The target is a DUF6841 domain-containing protein from Alphaproteobacteria.

Target sequence: MRDVTAEIQDLFDRYLSAWNARDFHAVADCYAEPSLFILPHATVPIADKDALVALLGTIFDGLDAEGFSHTEIGALTARACGENLAVVDATDVRRLRKDGSVLEIIDGHYIARQVVGIWCFTVATACAPGWKGQRDEQV

Starting antibody Fv, with its heavy chain (HC) and light chain (LC) each numbered sequentially: VH: QVQLQQSGAELVRPGTSVKISCKASGYTFTLSIMGWVKQRPGHGLEWIGDINLISGKINYNEKFKGKATLTADTSSSTAYMQLSSLTSEDSAVYFCATRINRGTYWGQGTTLTVSS VL: DIQMTQSSSSFSVSLGDRTTITCKASEDIDKYLAWFQQKPGNAPRLLISGASTLFTGVPSRFSGSGSGKDYTLSITSLQTEDVATYYCQQKYGGPRTFGGGTKLEIK

A model of the two together, with the target as the first chain:
């Protein structure tokens, strides 16, 4: 069983740093072309980095209107899915306001792909915490 | 080409309601934020509120809570603003304005006249 | 709400002159500021975002600067089509408040 958490941690650190710096080109560099964003209200195919940069600009316009400052993460885990894929879970993801209050808490789930030893995200989602059925002990 | 086409001018009586439409084309409506702005002669621009079609959140300027109701129909790429309990203070030009790709694009405006 | 103040409501300028329009925020808005131009009978038009980034298709004689609470729109070599009212708008937080507008007129 191959634990790829250390390899994915480097990818996620670059991603989170770029996200918090609002460096949308650097965020886009963490994603493959094409990639897919699955948001609560839309499924968004992303053809290339320019399309992702444009989407990020609109996402951050909305976040900034709510006082968004930066994102912090509670935990990151990743599991290999064959040689070149990984399932990545970022839990207790906190979006904080400039005044220090919590804007929202979410979980992020990703599919990462390795090409020539370089990991990039290809699918990104965001959802309410505990999505893995943690609310329901038997379903 | 981004285009916002608003519904036509309205002449209405006090105490009634009106619904102004803003039909979007030339971009992906559901990946945008639609805002609404009031302009009276000599009073500049006032932000009424916006509907974030990515997150589903609606934010109102406190001054317009209870006055304005923002909705959208994604199947027709159309945003709506309903103004209720109309008074002469509501007579103005109303604009929709979409925020996409770091830009802001405006509709042509809808003139509302509230007259007894 | 963050208040945006444009201290001059209007002023007259000569063609070809350099003109500056100021905008002051009630709190630090960290360059989250846009400038709009509005000609009579028309919708506003975006000129500058992020305090200094010129929007596509806007002439290079327009520029923006500032930080913290204090921001400036500059127009060099004023032309007849620049006669308009100019509004600032903060994008830092809360309702997207506008300044009161500054009307430019030709002497």
């Amino acid at each position: 069983m191959r634990d790829v958490t250390a390899e994915i941690q480097d990818l996620f650190d670059r991603y989170l740093s770029a996200w918090n710096a609002r460096d949308f080109h650097a965020v886009a560099d963490c994603y493959a072309e094409p990639s897919l964003f699955i948001l609560p209200h839309a499924t968004v195919p992303i053809a290339d980095k320019d399309a992702l940069v444009a989407l990020l600009g609109t996402i951050f316009d909305g976040l900034d209107a709510e006082g968004f400052s930066h994102t912090e993460i509670g935990a990151l885990t990743a599991r290999a899915c064959g040689e070149n894929l990984a399932v990545v879970d970022a839990t207790d993801v906190r979006r904080l306001r400039k005044d220090g209050s919590v804007l929202e808490i979410i979980d992020g789930h990703y599919i990462a792909r390795q090409v020539v030893g370089i990991w990039c995200f290809t699918v990104a989602t965001a959802c309410a915490p505990g999505w893995k059925g943690q609310r329901d002990e038997q379903v | 080409q981004v285009q916002l086409q608003q519904s036509g001018a309205e002449l209405v009586r006090p105490g009634t309601s009106v619904k102004i439409s803003c039909k979007a084309s030339g971009y992906t409506f559901t990946l945008s934020i639609m805002g609404w702005v009031k302009q009276r002669p000599g009073h500049g621009l006032e932000w009424i509120g916006d509907i974030n079609l990515i997150s589903g959140k609606i934010n109102y300027n406190e001054k317009f809570k209870g006055k304005a109701t923002l909705t959208a129909d994604t199947s027709s790429s159309t945003a709506y603003m309903q103004l209720s309990s109309l008074t002469s203070e509501d007579s103005a030009v109303y604009f929709c304005a979409t925020r996409i790709n770091r830009g802001t694009y405006w509709g042509q405006g809808t003139t509302l006249t509230v007259s007894s | 709400d963050i208040q945006m103040t444009q201290s001059s409501s209007s002023f007259s300028v000569s063609l070809g002159d350099r003109t500056t329009i100021t905008c002051k925020a009630s709190e630090d808005i960290d360059k989250y500021l846009a400038w709009f131009q509005q000609k009579p009978g028309n919708a506003p038009r975006l000129l500058i975002s992020g305090a200094s980034t010129l929007f596509t298709g806007v002439p290079s004689r327009f520029s923006g600067s500032g930080s913290g609470k204090d921001y400036t729109l500059s127009i060099t070599s004023l032309q007849t089509e620049d006669v308009a009212t100019y509004y600032c708008q903060q994008k830092y937080g809360g309702p997207r408040t506008f300044g009161g507008g500054t009307k430019l007129e030709i002497k």

All structures and changes in binding described here are computed predictions, not laboratory measurements.

Trial 1 combines HC R102D with LC K91N/Y92S/G94R, all in the third CDR loops. HC R102 rests against target F24 and G57, and LC Y92 against target K98, while LC K91 grazes target D61 and D64 and LC G94 grazes target A65. In the presence of these mutations, predicted binding appears greatly diminished, and no reliable complex emerges. Removing positive charges near an acidic helix may contribute, but no single mutation can be blamed. The starting sequence remains the working design.

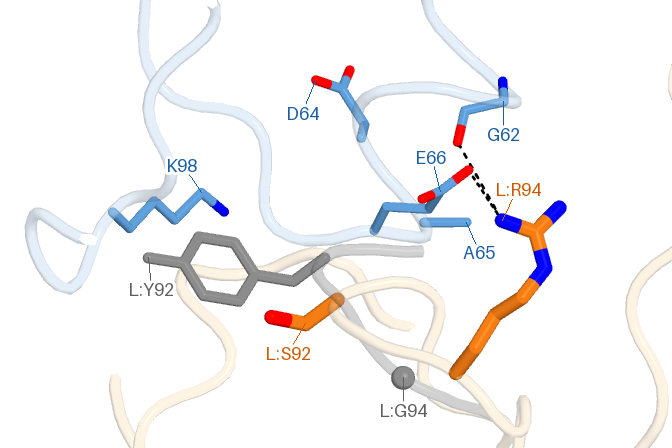
LC Y92S and G94R near target G62, D64, A65, E66 and K98, with old side chains gray, new ones orange and target residues blue. Only one of the repeated predictions is pictured each time, with dashes for its possible hydrogen bonds; the text goes by what most predictions agree on, which may be fewer bonds.

Trial 2 makes HC I33Y in CDR-H1, where the isoleucine lies against T58 and D61 on a target helix. It seems that this mutation, placed in the working design, is strongly unfavorable to predicted binding. The variant has no dependable placement on the target. A tyrosine ring may be too large for the space beside the helix, and isoleucine stays.

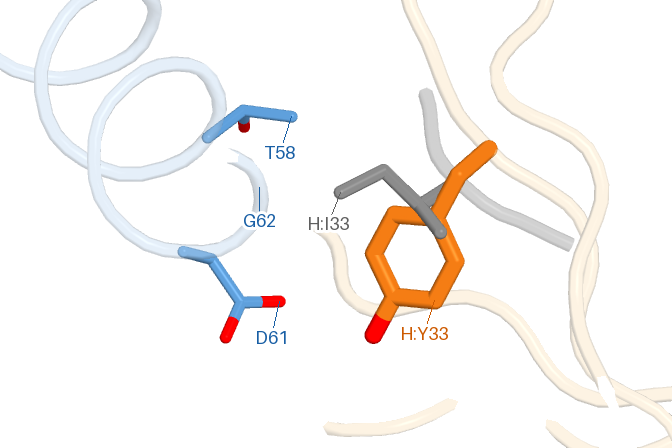
HC I33Y, laid onto the earlier design's pose, with target T58, D61 and G62.

Trial 3 turns to HC L31S, also in CDR-H1. The leucine touches target V44 on a strand and target L55 on a helix. The predicted consequence is that binding worsens sharply, leaving the arrangement of the complex uncertain. Small, polar serine probably cannot cover this nonpolar patch as leucine does, so the mutation is dropped.

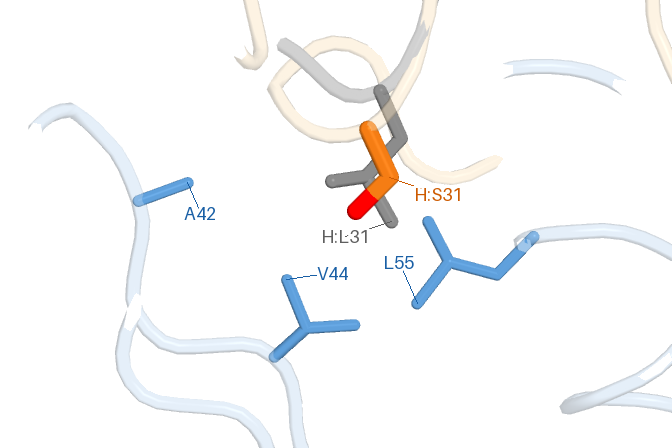
HC L31S with target A42, V44 and L55.

Trial 4 tests HC I54L in CDR-H2, where the isoleucine contacts target T58 and I59. Introduced into this binder, it has essentially no effect on predicted binding. Leucine keeps those contacts and also reaches target L39 and L55. Meanwhile, a backbone hydrogen bond with target T58 is lost at HC N101 and one appears at HC L31. The gains and losses may simply cancel, and the working design is unchanged.

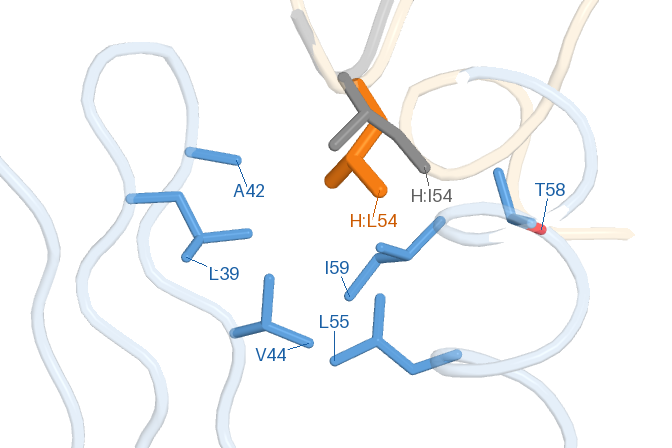
HC I54L among target L39, A42, V44, L55, T58 and I59.

Trial 5 makes HC R99I in CDR-H3. The arginine lies against target D61 and forms a salt bridge with it. Following this mutation, the target is expected to be bound better than by the working design. Isoleucine still touches D61, although the salt bridge is gone. A salt bridge must repay the cost of stripping water from its charges and immobilizing a long side chain, so a compact, uncharged residue may be the better bargain here. HC R99I joins the working design.

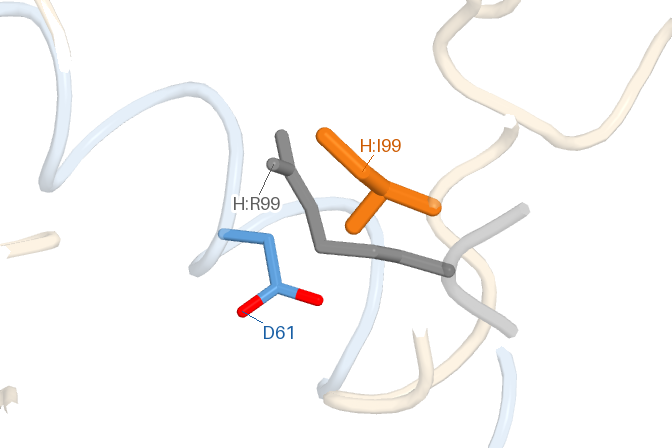
HC R99I beside target D61.

Trial 6 revisits HC I54L, now alongside HC I99, with the original isoleucine 54 still against target T58 and I59. In the presence of the leucine, modelled binding appears greatly diminished. It reaches target L39 and L55 as before, but this time gives up T58 and I59. HC L31 gains a backbone hydrogen bond with target T58 yet loses target L55, and HC K57 loses its salt bridge to target E104. The leucine seems tolerable only while the helix contacts survive, which shows how a mutation can depend on its background. It is not kept.

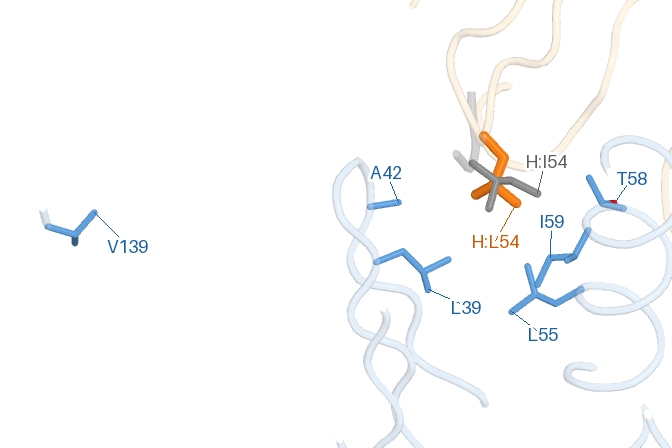
HC I54L with target L39, A42, L55, T58, I59 and V139.

Trial 7 combines HC I33L/S55N/I99W with LC Y32F. HC I33 touches target T58 and D61, HC I99 touches D61, and HC S55 has no lasting contact in the current model. LC Y32, in CDR-L1, hydrogen-bonds to target R22 and leans on target D64. It seems that this set is highly unfavorable to predicted binding, and no trustworthy complex is obtained. Crowding around D61 or loss of the tyrosine hydroxyl could matter, but the effects cannot be separated. None is carried forward.

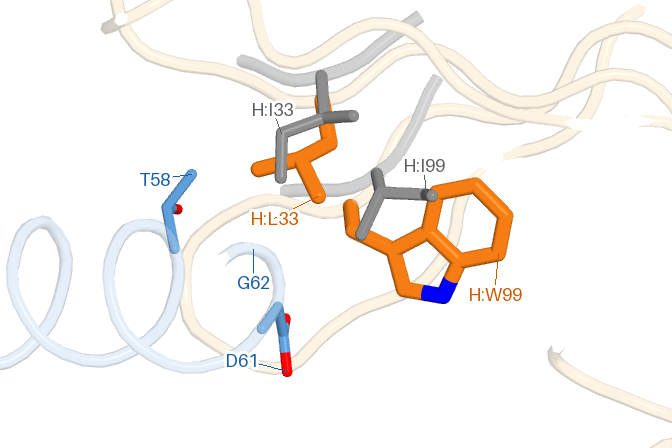
HC I33L and I99W near target T58, D61 and G62.

Trial 8 makes HC I33V, shortening the side chain that meets target T58 and D61 by one carbon. The consequence, as computed, is that binding worsens greatly, with no well-defined docking. Since the larger tyrosine also fares badly, this position probably needs a close fit of size and shape, and hydrophobicity alone is not enough. Isoleucine is retained.

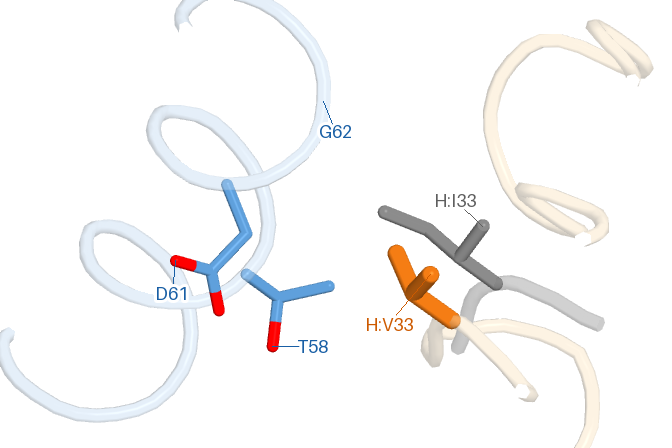
HC I33V facing target T58, D61 and G62.

Trial 9 tests HC N101H in CDR-H3. The asparagine contacts target A54 and makes a backbone hydrogen bond with target T58. When introduced into this binder, the mutation impairs predicted binding. Histidine keeps the A54 contact but loses the hydrogen bond, perhaps because its ring sits less easily against the helix. The working design keeps asparagine.

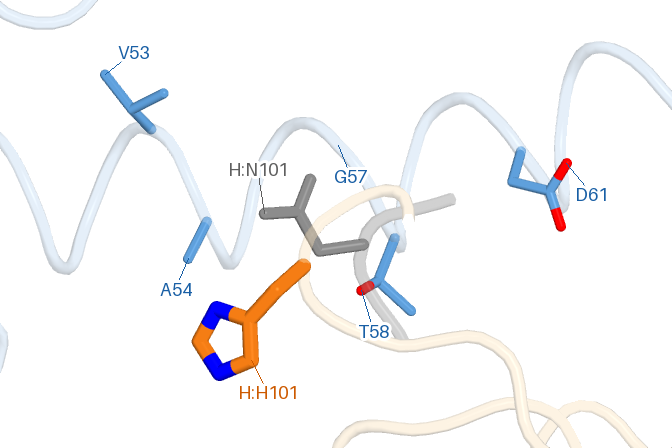
HC N101H with target V53, A54, G57, T58 and D61.

Trial 10 reverses a charge with HC R102E. In the current model, this CDR-H3 arginine makes a backbone hydrogen bond with target D61. Following the mutation, the target is expected to be bound less well than by the working design. Glutamate lacks that bond and only brushes target F24 and G57, while HC L31 loses touch with target L55. Repulsion from target D61 and D64 is a plausible cause, consistent with trial 1, though the aspartate there is not tested alone. Arginine stays.

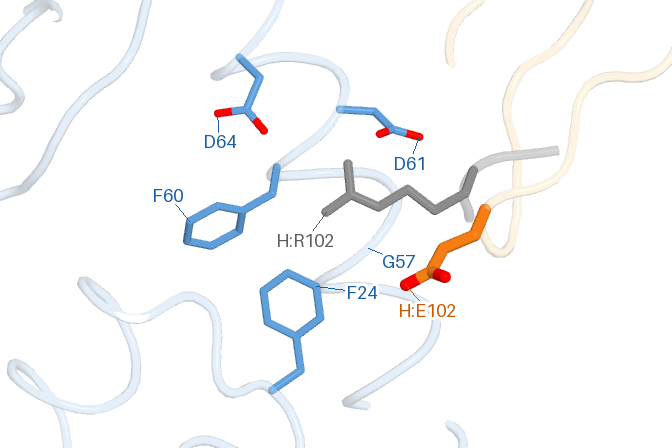
HC R102E near target F24, G57, F60, D61 and D64.

Trial 11 makes HC L53M, at a CDR-H2 position with no persistent contact to the target. In the presence of methionine, predicted binding appears diminished. The new side chain makes only a glancing contact with target H41, which does not explain the loss. The mutation is set aside.

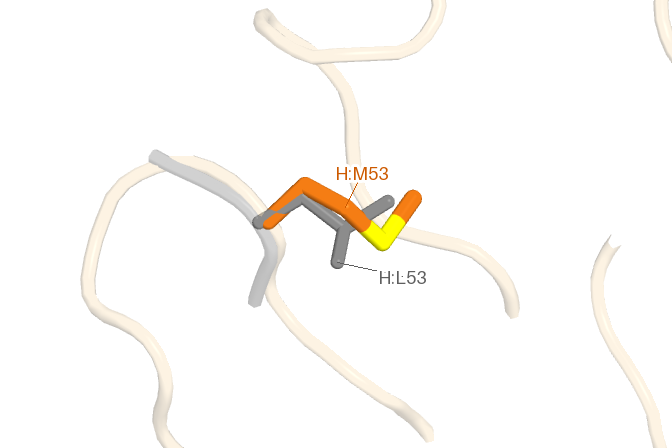
HC L53M, with no target residue close enough to be drawn.

Trial 12 replaces the same noncontacting leucine through HC L53V. It seems that valine, placed in the working design, is very unfavorable to predicted binding, and the complex can no longer be modelled reliably. With both a flexible and a shorter replacement doing worse, leucine may be supporting the loop that presents HC I54 and K57 to the target. It stays in place.

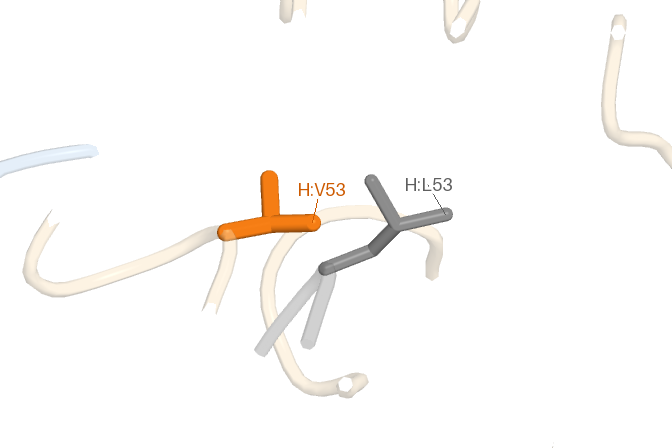
HC L53V, with no target residue near enough to show.

Trial 13 tests HC I99T, changing the isoleucine that touches target D61. The modelled consequence is that binding holds at about the same level. Threonine preserves the contact. Both residues are compact, uncharged and branched at the beta carbon, so those features may matter more here than hydrophobicity. With no clear gain, the working design keeps isoleucine.

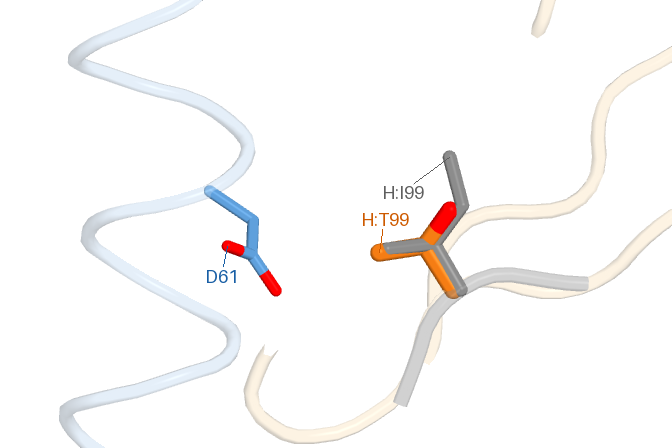
HC I99T beside target D61.

Trial 14 makes HC N101W, again replacing the asparagine that touches target A54 and shares a backbone hydrogen bond with target T58. Introduced into this binder, it severely impairs predicted binding. Tryptophan spreads over target F24, A54 and G57, but the hydrogen bond disappears and HC L31 loses target L55. Together with histidine, this suggests that larger rings disturb the fit along the helix, even when they touch more surface. The mutation is discarded.

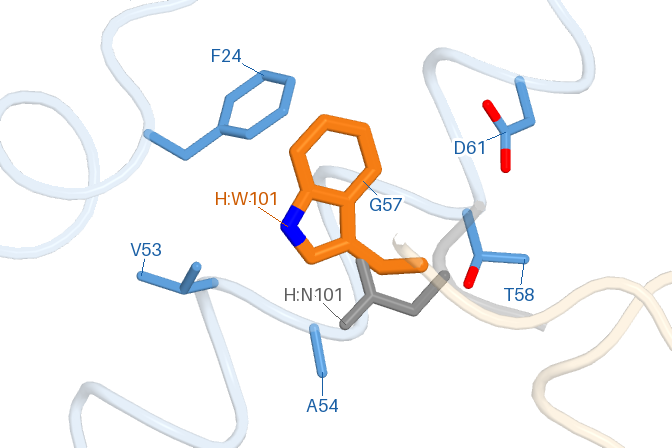
HC N101W against target F24, V53, A54, G57, T58 and D61.

Trial 15 makes HC G56D in CDR-H2, where the glycine has no regular contact with the target. Following this mutation, the target is expected to be bound better than by the working design. Aspartate settles against H41 in a target loop. A carboxylate can pair well with histidine, although the model shows only contact, with no hydrogen bond or salt bridge. HC G56D enters the working design.

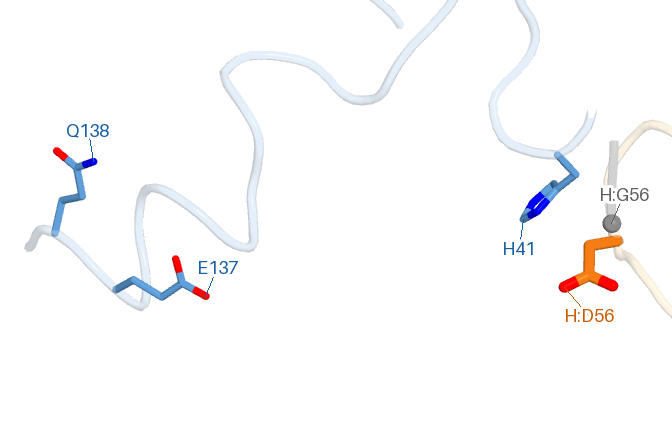
HC G56D with target H41, E137 and Q138.

Trial 16 combines the reversion HC D56G with LC D30W/Y32I/Y92F. HC D56 touches target H41, and LC D30 in CDR-L1 has no stable contact. LC Y32 lies against target D64 and hydrogen-bonds to both it and target R22, while LC Y92 rests on target K98. In the presence of these mutations, predicted binding appears enhanced.

HC G56 now only skims target H41, but HC S55 regains a backbone hydrogen bond with it. LC I32 keeps the D64 contact without the tyrosine's hydrogen bonds, and LC W30 and F92 both meet target K98. LC F92 also lies against target G67 and bonds with it backbone to backbone, as LC K91 now does with target A65. Aromatic rings suit lysine's long hydrocarbon stem, and the light chain may be seating more closely, but no mutation can be credited individually. The whole set is carried forward.

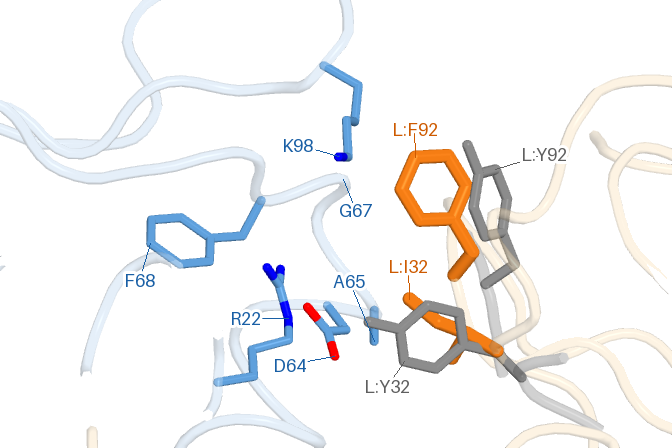
LC Y92F and Y32I with target R22, D64, A65, G67, F68 and K98.

This working design is the best overall. It differs from the start by HC R99I and LC D30W/Y32I/Y92F, and is predicted to bind far better, with a confidently modelled interface.

Final sequence: VH: QVQLQQSGAELVRPGTSVKISCKASGYTFTLSIMGWVKQRPGHGLEWIGDINLISGKINYNEKFKGKATLTADTSSSTAYMQLSSLTSEDSAVYFCATIINRGTYWGQGTTLTVSS VL: DIQMTQSSSSFSVSLGDRTTITCKASEDIWKILAWFQQKPGNAPRLLISGASTLFTGVPSRFSGSGSGKDYTLSITSLQTEDVATYYCQQKFGGPRTFGGGTKLEIK

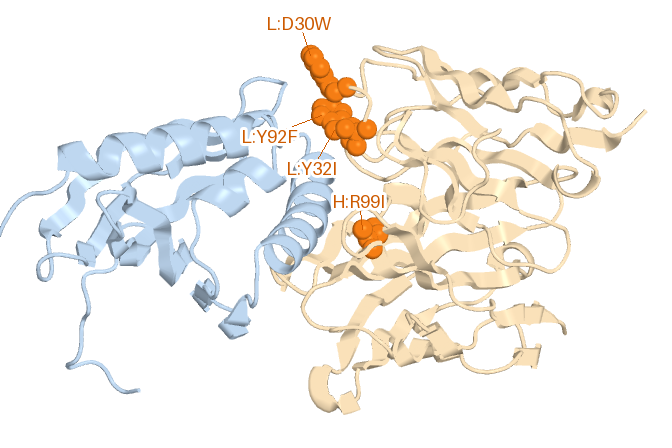
The final complex, with the target pale blue, the binder pale orange and side chains that differ from the start as orange spheres.

The predictions favor a binder that fits closely along the target's helical stretch from A54 to E66. On the heavy chain, they favor leucine at 31 over target V44 and L55, isoleucine at 33 against T58 and D61, and isoleucine at 54 against T58 and I59. HC 99 does well with a compact, uncharged isoleucine or threonine, HC 101 with asparagine, and HC 53 with leucine, despite its lack of direct contact. Aspartate at HC 56 helps alone, but the best design does without it.

Positive residues meet the target's acidic groups in the final model: HC K57 pairs with E66 and E104, and LC K91 and R96 with D61, while HC R102 lies over F24 and G57. The light chain changes, favored as a group, put aromatic rings at LC 30 and 92 beside target K98 and isoleucine at LC 32 beside D64, accompanied by backbone bonds to target A65 and G67.

The predictions argue against serine at HC 31, resizing HC 33, replacing HC L53, leucine at HC 54 alongside HC I99, bulky rings at HC 101 and a negative charge at HC 102.